The binder, a nanobody, covers a mostly helical surface of an HTH merR-type domain-containing protein. One long helix offers charged and polar side chains followed by a hydrophobic stretch, and a neighboring loop extends the site.

Target sequence: MTKQQFLTNAGVEVQTLEFWIEQQWLIPEQTATDMNFSDTDVARAHLIRDLKGDLGVNDEGIDVILHLVDQLHGLRRAFEQLQDDLQRPPSR

Starting binder: EVQLVESGGGLVQPGRSLTLSCAASGFTISRYLMGWYRQAPGKQRELVAAINDLGTIYADSVKGRFTISRDNAKNSIYLQMNSLRPEDTALYYCAAARGHSSRAYWGQGTQVTVSS

Folding the sequences together gives this model.
Amino acid sequence: MTKQQFLTNAGVEVQTLEFWIEQQWLIPEQTATDMNFSDTDVARAHLIRDLKGDLGVNDEGIDVILHLVDQLHGLRRAFEQLQDDLQRPPSR
Amino acid sequence: EVQLVESGGGLVQPGRSLTLSCAASGFTISRYLMGWYRQAPGKQRELVAAINDLGTIYADSVKGRFTISRDNAKNSIYLQMNSLRPEDTALYYCAAARGHSSRAYWGQGTQVTVSS
Repeated sequence: MTKQQFLTNAGVEVQTLEFWIEQQWLIPEQTATDMNFSDTDVARAHLIRDLKGDLGVNDEGIDVILHLVDQLHGLRRAFEQLQDDLQRPPSR
Repeated sequence: EVQLVESGGGLVQPGRSLTLSCAASGFTISRYLMGWYRQAPGKQRELVAAINDLGTIYADSVKGRFTISRDNAKNSIYLQMNSLRPEDTALYYCAAARGHSSRAYWGQGTQVTVSS
């Protein structure tokens, strides 16, 4: 989705998005011509907003939480890759 | 510019050891899942080992023989390869991925050949 579609769907102002990108809390896909956002980026934006608004987490706490979430997803994807490798038919 | 540069490959006899290195530039590896992959001729690329802040993971074929390590100060990862076997012969790639992004960075690879 485009930046404008993302701002609308996530309920985020442009200055807030610019700050999140600067902090690397959100890393949208950069194409040759545009910045592209996914449903995963929208879900991440909702998480950041909930942490700030509902739970009152400060910026330092948000950075730690997002770091840990990324680390967990990384290991989970690696474990899934190992399982997929084991289920792949043997090469000749 | 993002780069991953592998080194340390070569020709070694079975039962010997080899250490691979991967130096990263253009990004800080501490935020990434760093990994070693390998591809033998005629086979698909497979994950060998991976490391991040939360831990390490190994393919069953290399557990107990290979050790992945990370040095954040040198922005580098390593693969200690002990008790090498002919089936470990492959092109070894360094890779980096971040958990909320589908983008991965890849090196060009370093060749490991285990033969008499």

All structures and binding effects described here are computed predictions, not measurements. Numbering is sequential along each chain, not an antibody scheme. Each candidate is compared with its parent, the best design so far. Mutations are always in the binder, and their contact partners are in the target.

## Candidate 1: L54H+G99D+H100K

In CDR2, L54 rests against target Q71 and L72. In CDR3, the G99 backbone hydrogen-bonds to R77, while H100 lies against I27 and R44 and bonds to D70. The candidate ranks far worse. No reliable pose emerges, so contacts cannot explain the loss.

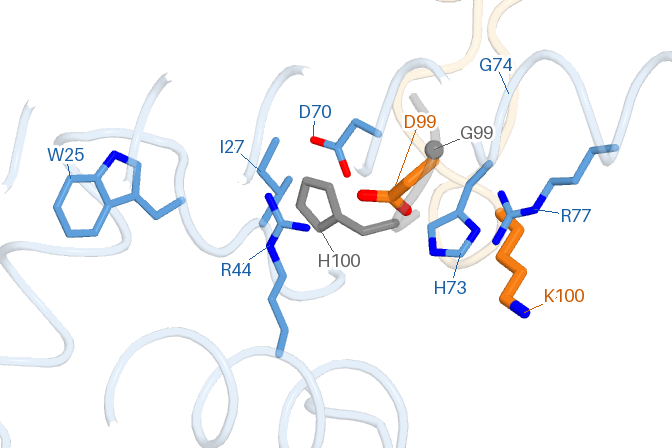
H100K and G99D laid onto the parent's pose, with old side chains gray, new ones orange, and target residues including R44, D70 and R77 blue. Only one of the repeated predictions is pictured each time, with dashes for its possible hydrogen bonds; some don't hold up in repeat predictions, and the text doesn't count them.

## Candidate 2: A59W

A59 in CDR2 only grazes target L82. With tryptophan, predicted affinity decreases. The ring packs against L82, but binder L47 loses target Q81, suggesting that the bulk disturbs the adjacent framework contact.

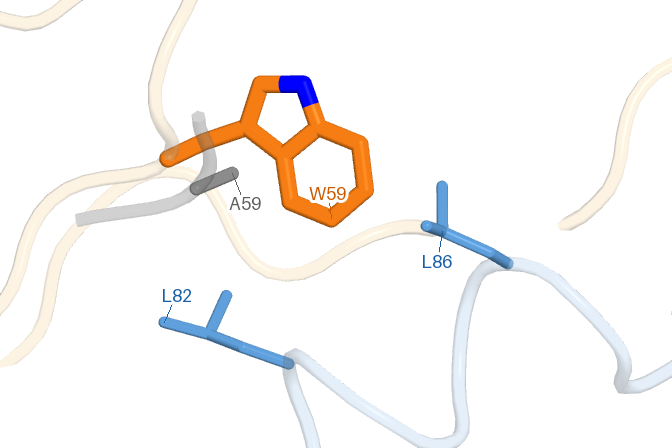
A59W beside target L82 and L86.

## Candidate 3: A59F

The same alanine near target L82 becomes phenylalanine. This candidate comes out behind in the prediction. F59 reaches L82 and binder Y37 gains a hydrogen bond to Q81, but binder L47 loses both Q81 and its backbone bond to D85. Crowding again seems likely.

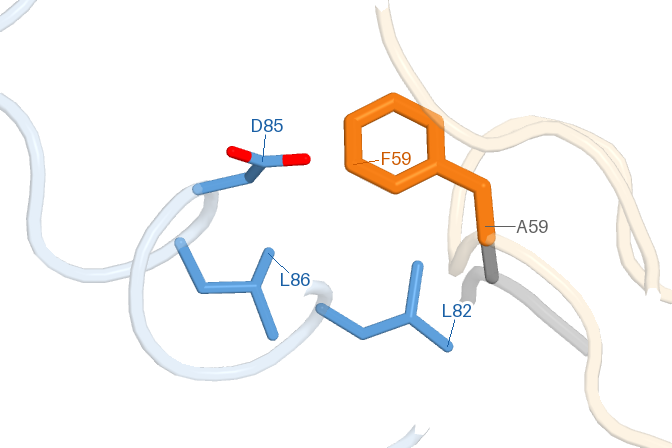
A59F with target L82, D85 and L86.

## Candidate 4: G99A

G99, whose backbone bonds to target R77, gains a methyl group. The ranking is essentially unchanged. Alanine keeps that bond and meets D70 and H73, while binder R98 loses its salt bridge to D70; these effects may cancel. The parent keeps glycine.

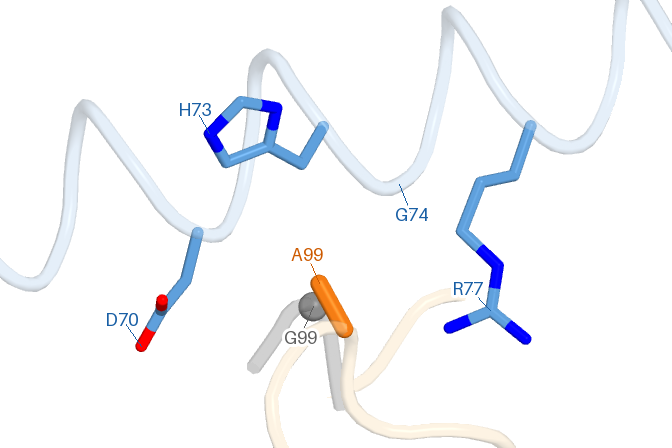
G99A among target D70, H73, G74 and R77.

## Candidate 5: S101T

S101 in CDR3 also bonds to target R77 through its backbone. Threonine is computed to be neutral and is not adopted. The bond persists, as is reasonable for a main-chain contact.

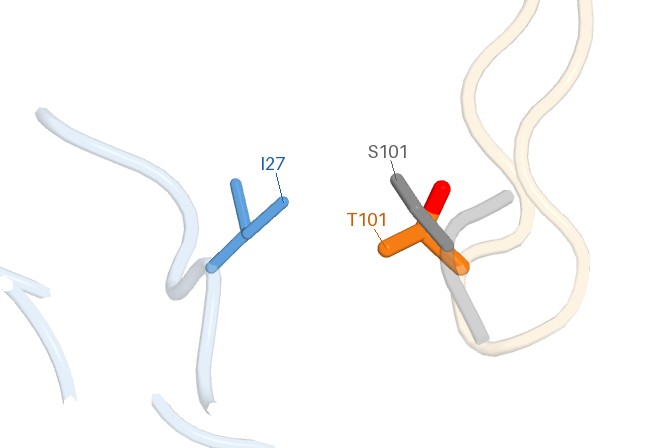
S101T near target I27.

## Candidate 6: H100Y

H100 sits among target I27, R44 and D70, hydrogen-bonding to the last. Tyrosine ranks better and enters the parent. It still packs against I27 and R44, but trades the D70 bond for bonds to D41 and the I27 backbone. The longer, hydroxyl-tipped side chain probably reaches polar partners that histidine cannot.

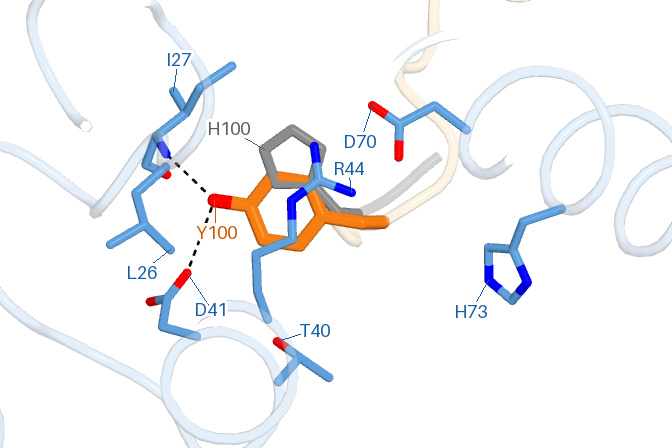
H100Y with target I27, D41, R44 and D70.

## Candidate 7: N52T

N52 in CDR2 bonds to the backbone of target Q71 and lies against Q71 and L75. The mutation is expected to hurt. Threonine preserves this packing but not the bond, probably because its hydroxyl has less reach than the amide. Binder R98 also loses packing against D70.

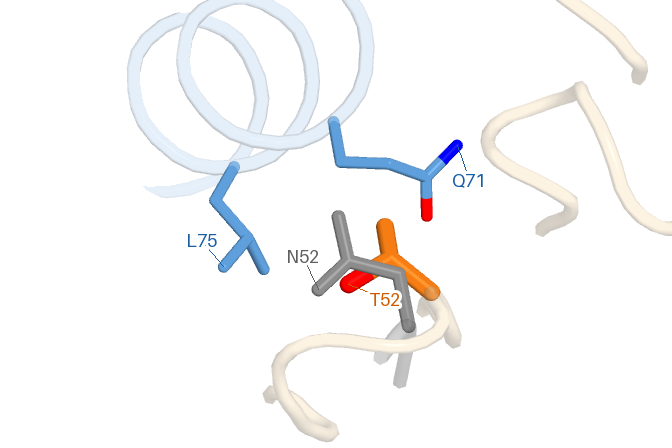
N52T beside target Q71 and L75.

## Candidate 8: G55W+A59V+R103F

All three original residues make only glancing contact: G55 with target L75, A59 with L82, and R103 with loop residues I27 to E29. Predicted affinity decreases sharply. W55 covers G74, L75 and A78, F103 meets E29, and V59 remains marginal. Meanwhile, binder R31 and N52 lose backbone-mediated bonds with Q71. Tryptophan may wedge the binder away from the helix, though its effect is not isolated.

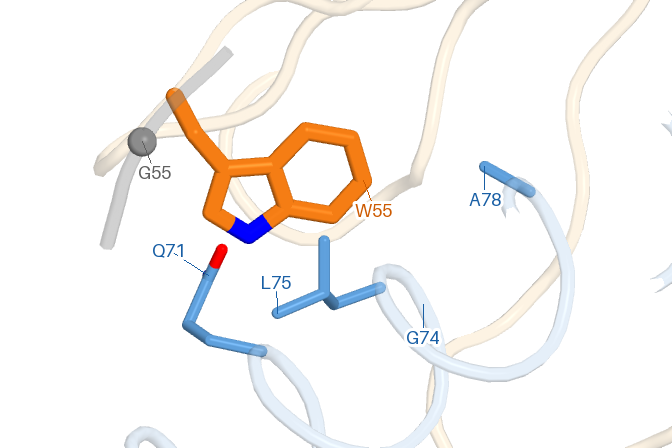
G55W with target Q71, G74, L75 and A78.

## Candidate 9: R31N+G55E+R98T

R31 in CDR1 forms a salt bridge with target D63 and a backbone bond to Q71, and G55 skims L75. R98 in CDR3 pairs with D70, touches I27 and bonds to the Q24 backbone. The combination is computed to be unfavorable. N31 bonds to Q24 and E55 meets L75, but T98 scarcely reaches I27. Losing both salt bridges is a plausible cause.

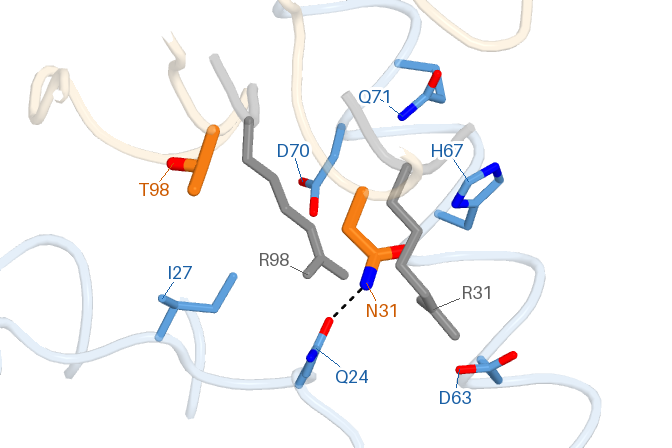
R98T and R31N with target Q24, I27, D63 and D70.

## Candidate 10: I57L

I57 in CDR2 occupies the hydrophobic patch of target L75, A78, F79 and L82. Leucine ranks about level, and isoleucine stays. L57 retains all but L82, suggesting some tolerance for aliphatic shape.

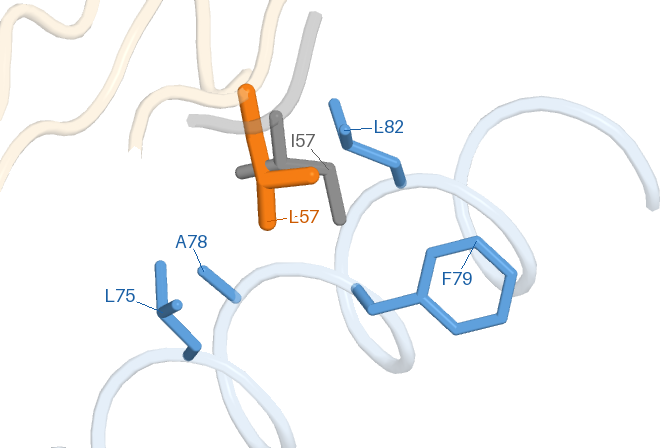
I57L with target L75, A78, F79 and L82.

## Candidate 11: D53I

D53 in CDR2 hydrogen-bonds to target H67 and, through its backbone, to Q71. The candidate ranks worse. Isoleucine still touches Q71 but makes neither bond. New contacts from binder R31 and N52 apparently cannot compensate at this polar spot.

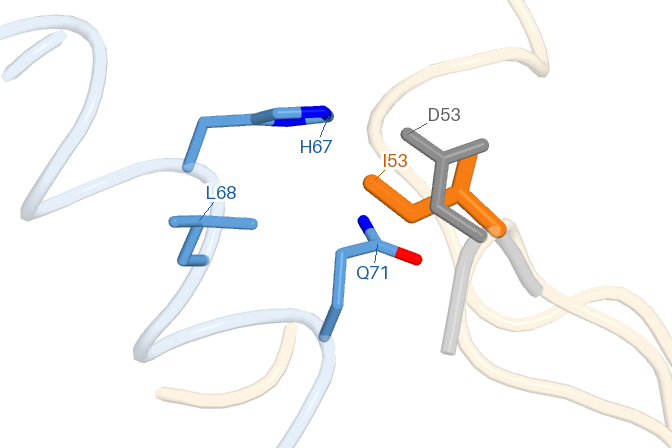
D53I near target H67, L68 and Q71.

## Candidate 12: T28P+S30R+S101T

In CDR1, T28 has no consistent partner and S30 brushes target H67 and Q71; S101 has its backbone bond to R77. Predicted affinity increases, and all three mutations pass into the parent. R30 lies along H67 and makes a backbone bond to Q71, while P28 and T101 lightly touch Q24 and R77, respectively. Since S101T alone is neutral, the CDR1 pair probably supplies the gain, through arginine's contacts, proline's rigidity or both.

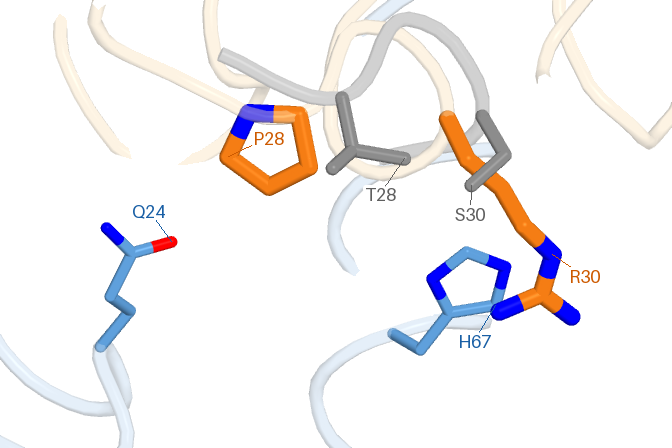
S30R and T28P with target Q24 and H67.

## Candidate 13: N52Q

N52, which touches target Q71 and bonds to its backbone, grows by one methylene. The candidate comes out far behind in the prediction. Glutamine keeps the bond and adds L75, but binder R30 and R31 lose their bonds to Q71, and R30 leaves H67. The extra length seems to displace CDR1.

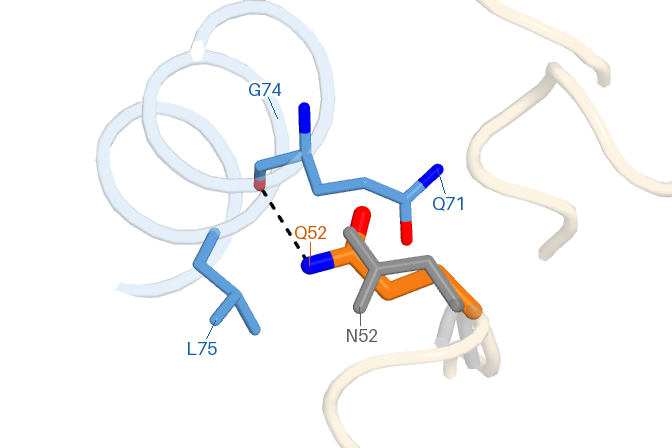
N52Q beside target Q71, G74 and L75.

## Candidate 14: L54G+G55N+A59E

L54 packs against target Q71 and L72, whereas G55 and A59 just reach L75 and L82. Together, the mutations are expected to hurt. N55 settles against L75 and E59 stays peripheral, but G54 has no lasting contact. Binder R30 and R31 lose their Q71 bonds, and binder L47 loses Q81. Removing leucine's packing may contribute, but the effects cannot be separated.

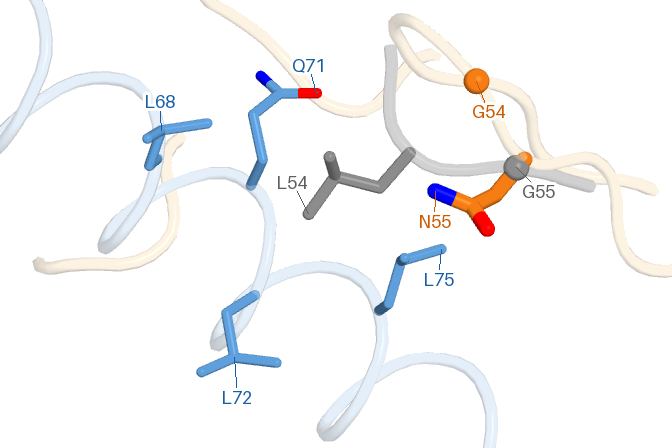
L54G and G55N with target Q71, L72 and L75.

## Candidate 15: A97D

A97 in CDR3 makes no stable target contact. Aspartate is computed to be favorable and joins the parent. It forms a salt bridge with R77, and binder R31 gains a bond to H67. The new charge pair likely outweighs some packing lost by binder R98 and Y100.

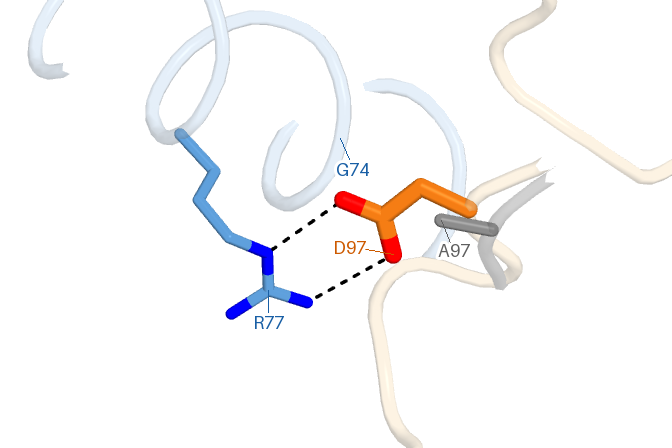
A97D with target G74 and R77.

## Candidate 16: I57M+R98K+T101D

I57 covers the hydrophobic patch, R98 engages target Q24, I27 and D70, and the T101 backbone bonds to R77. Predicted affinity hardly moves, so the parent stands. M57 covers the same patch, and K98 keeps the D70 salt bridge without the Q24 bond. D101 holds R77 and adds T40, but approaches the like-charged D41. Preserving most of the chemistry may explain the tie.

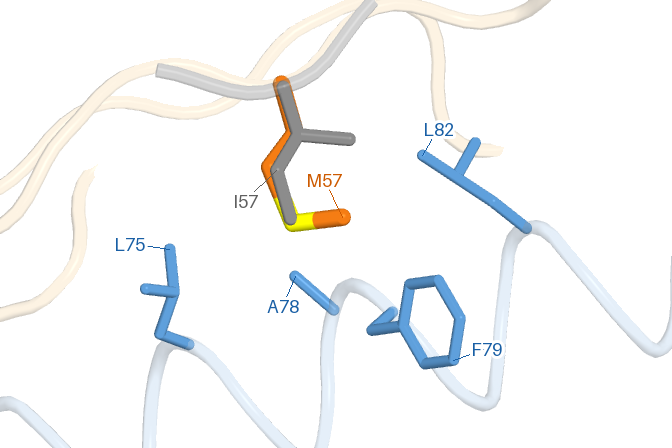
I57M with target L75, A78, F79 and L82.

## What the target wants

The best design is candidate 15, which carries T28P+S30R+A97D+H100Y+S101T. It ranks far better than the start, with a confidently predicted interface.

Final binder: EVQLVESGGGLVQPGRSLTLSCAASGFPIRRYLMGWYRQAPGKQRELVAAINDLGTIYADSVKGRFTISRDNAKNSIYLQMNSLRPEDTALYYCAADRGYTSRAYWGQGTQVTVSS

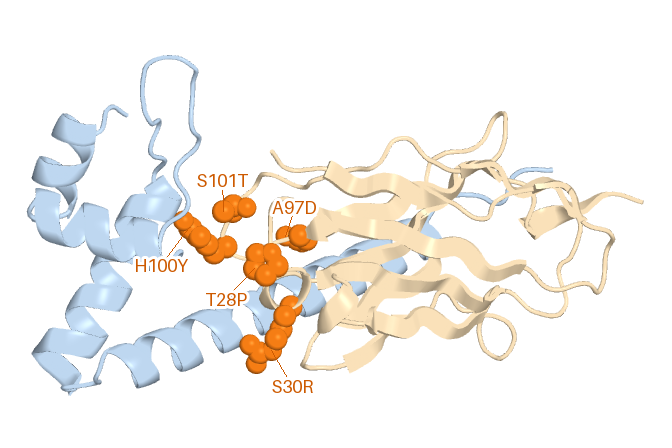
The final complex, with the target pale blue, the binder pale orange and side chains that differ from the start as orange spheres.

Around target D63, H67 and Q71, the predictions favor a closely spaced polar network from binder R30, R31, N52 and D53. Asparagine at 52 outranks both a shorter and a longer replacement. Farther along the helix, they favor aliphatic side chains at binder positions 33, 47, 54 and 57, with some latitude at 57; the case for 33 and 47 rests on contacts alone.

In CDR3, they favor an acid at 97 for target R77, a positive charge at 98 for D70, a small residue at 99, and tyrosine at 100 for I27, D41 and R44. They disfavor aromatic bulk at 59, isoleucine in place of the polar D53, and added packing that comes at the expense of hydrogen bonds to target Q71.